Mutating a minibinder against a phage single-stranded DNA binding protein

The surface under the binder was a spread of β-strands with a loop at its edge, where aromatic and aliphatic side chains lay among polar and charged ones. It belonged to our target, a single-stranded DNA binding protein from an unclassified member of the Caudoviricetes, shown here as what may be a single domain. All the structures were computer models, so every effect on binding is a prediction and none was measured.

The target sequence: MAMPTISGSNATVFGGKDQELKYDVGQYGAYVLFNLGMQKAKKDQYGEWETTAKTTIKAAAYGELAEFIKDNIQHLDKVDFTAEMTGVDLWEGKDGTQANIQVKILTIGAPFRKKEDSGY

The starting binder, a helical protein of 70 residues: SLSLKERGEFAFDFIFGGSISDKQKDDLLKELKKVKSEKDLEVFVEALAKKFNLSDDQMPMLYIVLGDYQ

The binder's first helix lay against target Y31, L33 and the strand from K58 to A60. Its fourth helix reached Y31, Y62 and T86 on the target, and its tail met the target loop carrying Q27 and Y28. A script chose the mutations, and each variant was built on and compared with the best design so far, which we call the template.

Variant 1. We began with F16M and G18N, both in the loop after the binder's first helix, where F16 grazed target N100 and G18 grazed target W91. The variant ranked better and became the template. N18 now packed against W91, and the backbones of binder G17 and N18 hydrogen-bonded to target D89, which M16 touched lightly. In exchange, binder F14 and I15 gave up their backbone bonds to N100, and S19 left W91. The loop seemed to have found a more favorable seat on D89 and W91, though the credit could not be divided between the mutations.

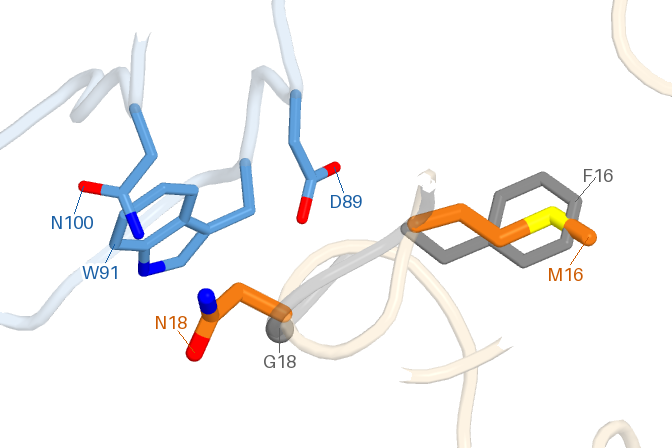
Binder mutations F16M and G18N near target D89, W91 and N100, with old side chains in gray, new ones in orange and target residues in blue. Here and below, any dashes link polar atoms that lie close in one sampled model; some don't hold up in repeat predictions, and the text doesn't count them.

Variant 2. D57Y changed a residue in the binder's fourth helix that rested against target M3 and T86. It ranked far worse, and the model could no longer place the binder with confidence, so there were no new contacts to read. A large aromatic ring may not have fitted where the short aspartate had sat.

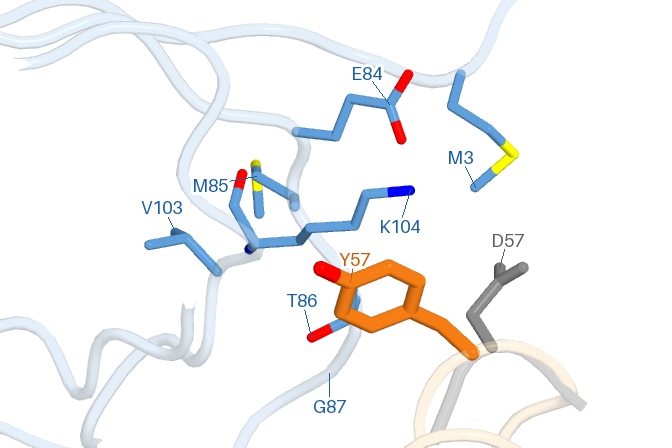
D57Y overlaid on the template's pose, with target residues including M3, T86 and G87.

Variant 3. M16I returned to the binder loop, where the methionine made only a glancing contact with target D89. The ranking was far worse, with no reliable binding pose. So slight a contact hardly explained this. Isoleucine branches close to the backbone and may have disfavored the loop shape that brought G17 and N18 up to D89.

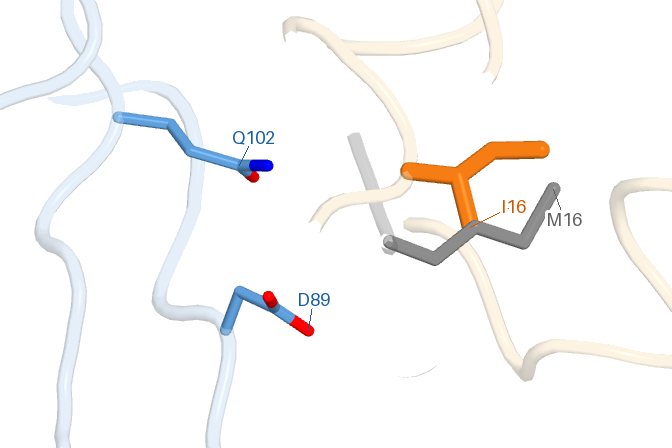
M16I on the binder, with target D89 and Q102.

Variant 4. Next came N18K with D57E. Binder N18 lay against target W91 and bonded to D89 through its backbone, while binder D57 touched M3 and T86. Together the mutations ranked far worse and left the binder's position uncertain. Both lengthened a side chain at the interface, and one added a positive charge, but either could have been responsible.

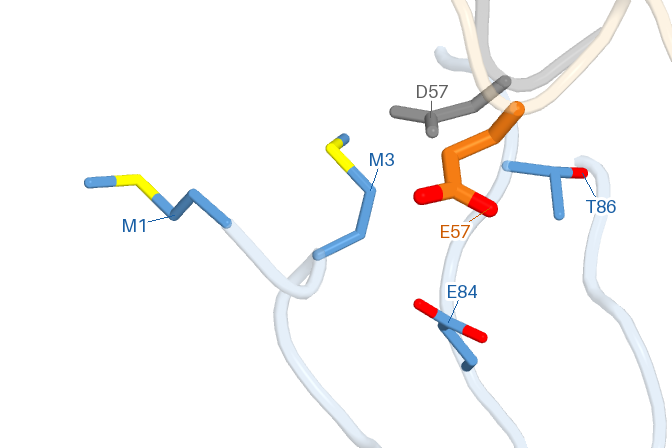
D57E on the binder, with target M1, M3, E84 and T86.

Variant 5. D13E added one methylene to a residue in the binder's first helix that just brushed target K58. This variant ranked far worse, and no dependable pose emerged. The charge was unchanged and the old contact was marginal, so the contacts offered no explanation.

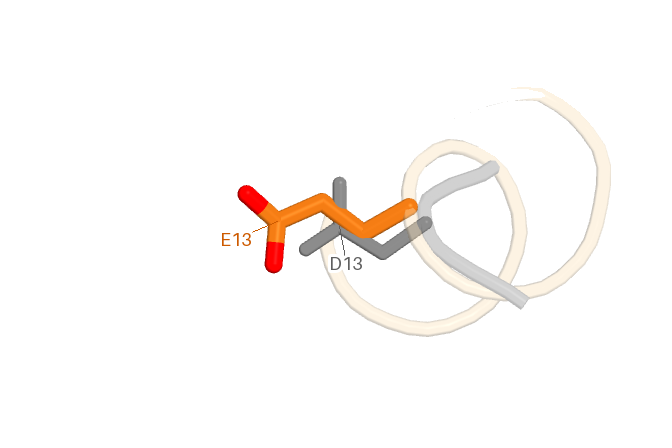
D13E on the binder, with no target residue close enough to be drawn.

Variant 6. In Q58E, the residue replaced was a glutamine in the binder's fourth helix that packed against target G87 and hydrogen-bonded to Q102. The result ranked far worse, without a convincing placement on the target. Glutamate has nearly the same shape, but it cannot donate a hydrogen bond and its charge is costly to shield from water. The site probably suited a neutral amide better.

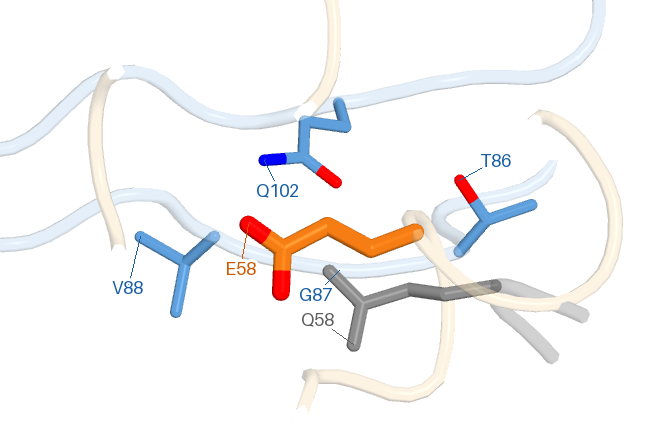
Q58E overlaid on the template's pose, with target T86, G87, V88 and Q102.

Variant 7. Y69L took us to the binder's tail, where the tyrosine lay against target Q27 and hydrogen-bonded to Y28. It ranked worse. The binder still docked, but L69 found no steady partner. Binder G67 traded its bond with the backbone of Q27 for a different hydrogen bond to that residue, binder V65 lost touch with target L33, and binder D68 no longer sat close to the like-charged target D24. Losing the tyrosine's contacts apparently loosened this end of the interface.

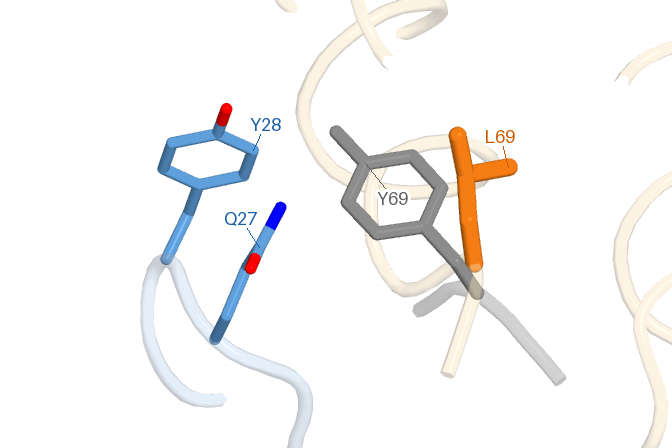
Y69L on the binder, with target Q27 and Y28.

Variant 8. E38R reversed the charge of a residue in the binder's third helix that hydrogen-bonded to target Y28. The design ranked far worse. R38 only skimmed Y28, and a new backbone bond from binder F14 to target Q102 did not make up the difference. A carboxylate can accept a hydrogen bond from a tyrosine hydroxyl and arginine cannot, although the added length or reversed charge may have mattered as much.

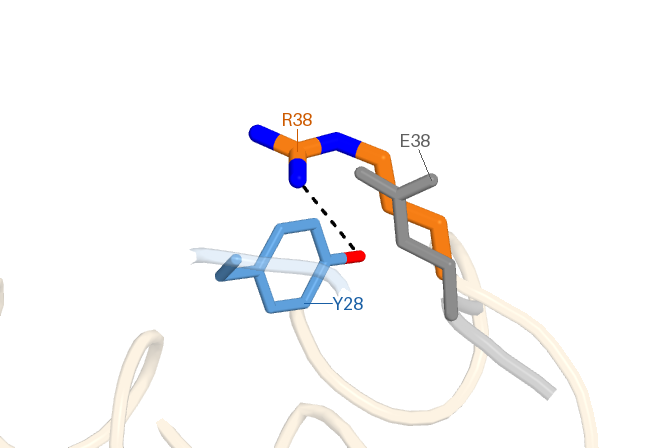
E38R on the binder, with target Y28.

Variant 9. D68F and Y69F put two phenylalanines in the binder's tail. D68 had packed against target G26, near the negative charge of D24, and Y69 had contacted target Q27 and Y28. The pair ranked far worse, and the model settled on no clear pose. Removing a possible repulsion was evidently not enough. A bulky ring at 68 might have crowded the target loop, but this variant could not separate that from the lost hydroxyl at 69.

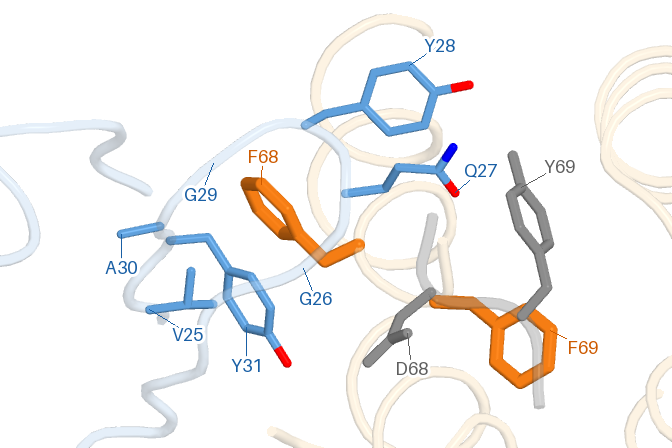
D68F and Y69F overlaid on the template's pose, with the target stretch from V25 to Y31.

Variant 10. Y63I changed a tyrosine in the binder's fourth helix that had only a faint contact with target Y28. It ranked better, giving us a new template. I63 packed against Y28, and binder R7 made contact with target Y31, while binder E38 lost its hydrogen bond to Y28. The compact hydrophobic side chain probably fitted the target ring more closely. The result also suggested that the missing bond was not the whole problem with E38R.

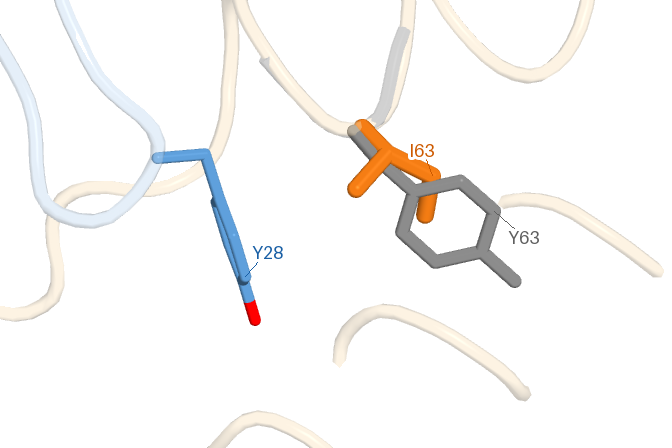
Y63I on the binder, with target Y28.

Variant 11. S1R was paired with D57E. The binder's first residue lightly touched target D24 and V25, and its D57 still lay against M3 and T86. This combination ranked far worse and gave no trustworthy pose. D57E had now appeared in two such variants, which made its extra length a suspect, but it had not been tested alone.

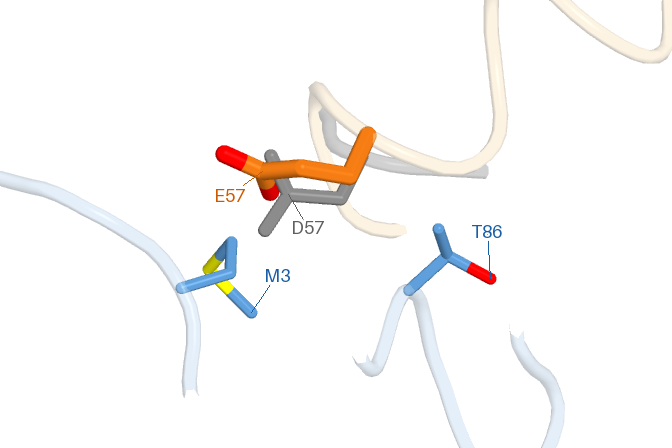
D57E on the binder, with target M3 and T86.

Variant 12. I64E and G67A altered the binder's fourth helix and the loop after it. I64 packed against target Y31 and Y62, and G67 made a backbone-to-backbone hydrogen bond with target Q27. The variant ranked far worse, its docking unresolved. Glutamate put a charge against two aromatic rings, while alanine may have restricted a backbone turn that glycine allowed. Either was a plausible cause.

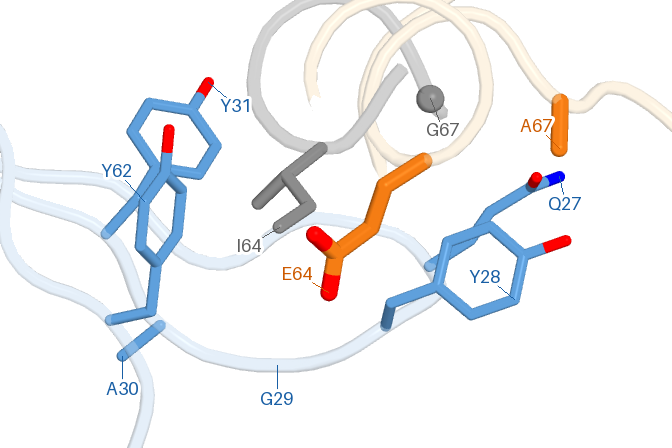
I64E and G67A on the binder, with target residues including Q27, Y31 and Y62.

Variant 13. Here the mutations were D27S and Y69F. Binder D27, in the second helix, had no steady contact with the target, whereas binder Y69 packed against target Q27 and hydrogen-bonded to Y28. The pair ranked better and was carried forward as the template. S27 also stayed clear of the target. F69 kept the packing against Q27, and binder E38 regained its hydrogen bond to Y28 and packed against it too. Set beside Y69L, this suggested that the ring mattered more than the hydroxyl, and it shifted suspicion in variant 9 toward D68F. An indirect contribution from D27S remained possible.

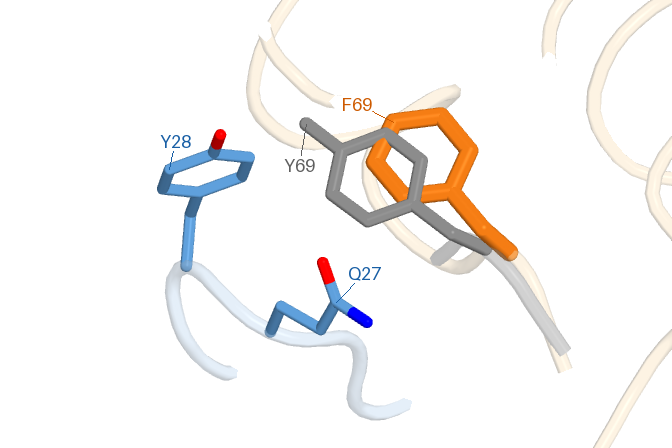
Y69F on the binder, with target Q27 and Y28.

Variant 14. R7T and D68T replaced two binder residues near target D24. R7, in the first helix, packed against D24, formed a salt bridge with it and hydrogen-bonded to the backbone of V25. D68 sat near that same acid and against target G26. The outcome was a far worse ranking and an uncertain pose. Threonine lacks the reach and charge for arginine's contacts, which was a likely cost, though D68T could also have contributed.

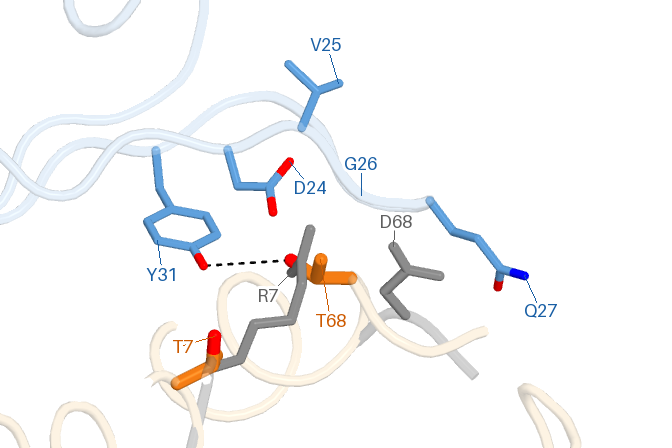
R7T and D68T on the binder, with target residues including D24, V25 and G26.

Variant 15. I15H changed a residue in the binder's first helix whose backbone hydrogen-bonded to target Q102. It ranked far worse, and the binder had no well-defined position. Histidine could in principle make the same backbone bond, so the contact did not explain the result. The isoleucine side chain may have helped hold the end of the helix in shape.

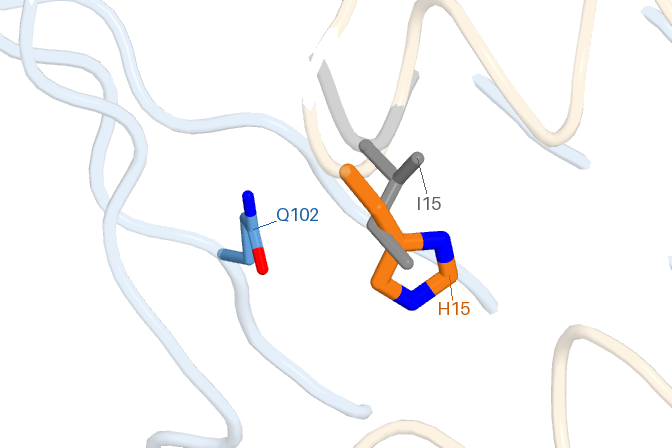
I15H on the binder, with target Q102.

Variant 16. F14M and F69L exchanged two binder rings for nonaromatic side chains. F14 nestled among target L33, K58, A59, A60 and Q102, and F69 lay against target Q27. This design ranked far worse, with no credible pose. Leucine at 69 had already done harm on an earlier template, and a flexible methionine probably filled the site around F14 less well, but their shares were unknown.

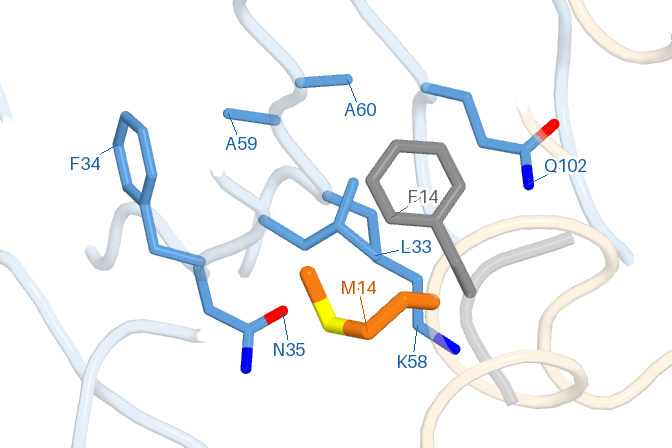
F14M on the binder, with target residues including L33, K58, A59, A60 and Q102.

Variant 17. I15L and L41I each swapped a side chain for its isomer. Binder I15 bonded through its backbone to target Q102, and binder L41, in the third helix, grazed target Y28. The variant ranked far worse and could not be placed reliably. The contacts gave little explanation, though altered branching at either site might have disturbed the binder's own packing.

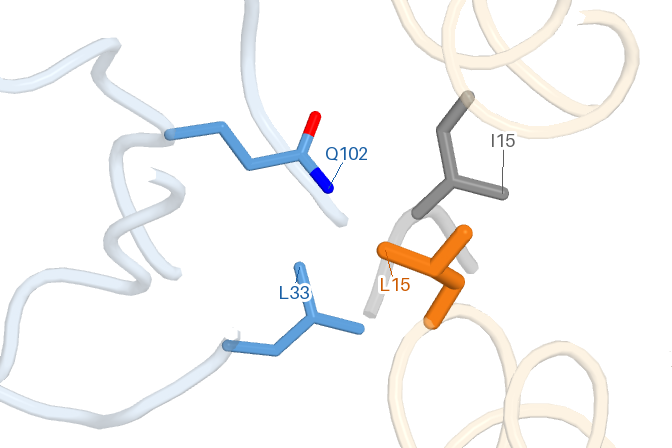
I15L on the binder, with target L33 and Q102.

The best design overall was variant 13, which carried F16M, G18N, D27S, Y63I and Y69F. It ranked far better than the starting binder, and its interface was predicted with confidence.

Its sequence: SLSLKERGEFAFDFIMGNSISDKQKDSLLKELKKVKSEKDLEVFVEALAKKFNLSDDQMPMLIIVLGDFQ

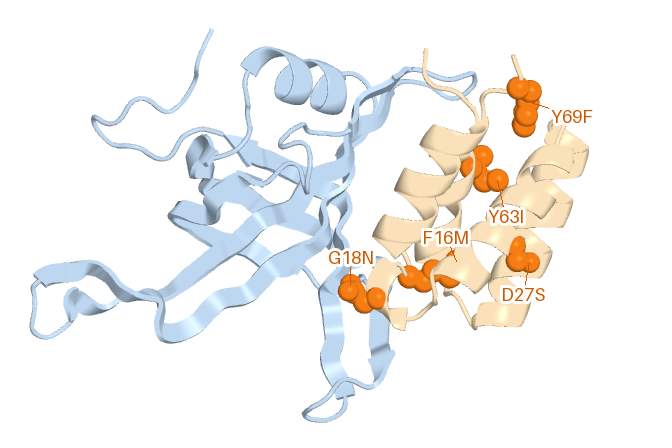
The final complex, with the target in pale blue, the binder in pale orange and the side chains that differ from the start as orange spheres.

So what did this target want from a binder? On its strands, the predictions favored hydrophobic cover: an aromatic ring at binder 14 against target L33 and K58 to A60, and nonpolar side chains at binder 61, 64 and 65 against target Y62, Y31 and L33. That advice rested mainly on the modeled contacts, since none of these positions was changed alone. At the target's edge loop, the models favored a compact hydrophobe at binder 63 and glutamate at 38 against Y28, with a ring at 69 and the backbone of G67 against Q27.

Polar contacts surrounded this center. The best model had arginine at binder 7 paired with target D24, a neutral glutamine at 58 bonded to target Q102, and a short aspartate at 57 beside target M3 and T86. The binder loop carrying M16, G17 and N18 offered its backbone to target D89 and its asparagine to W91.

The predictions argued against a negative charge at binder 58, arginine at 38, a bulky ring at 57, isoleucine at 16 and leucine at 69. They also favored leaving binder D13 and I15 alone, since even positions with little side-chain contact could be sensitive to change.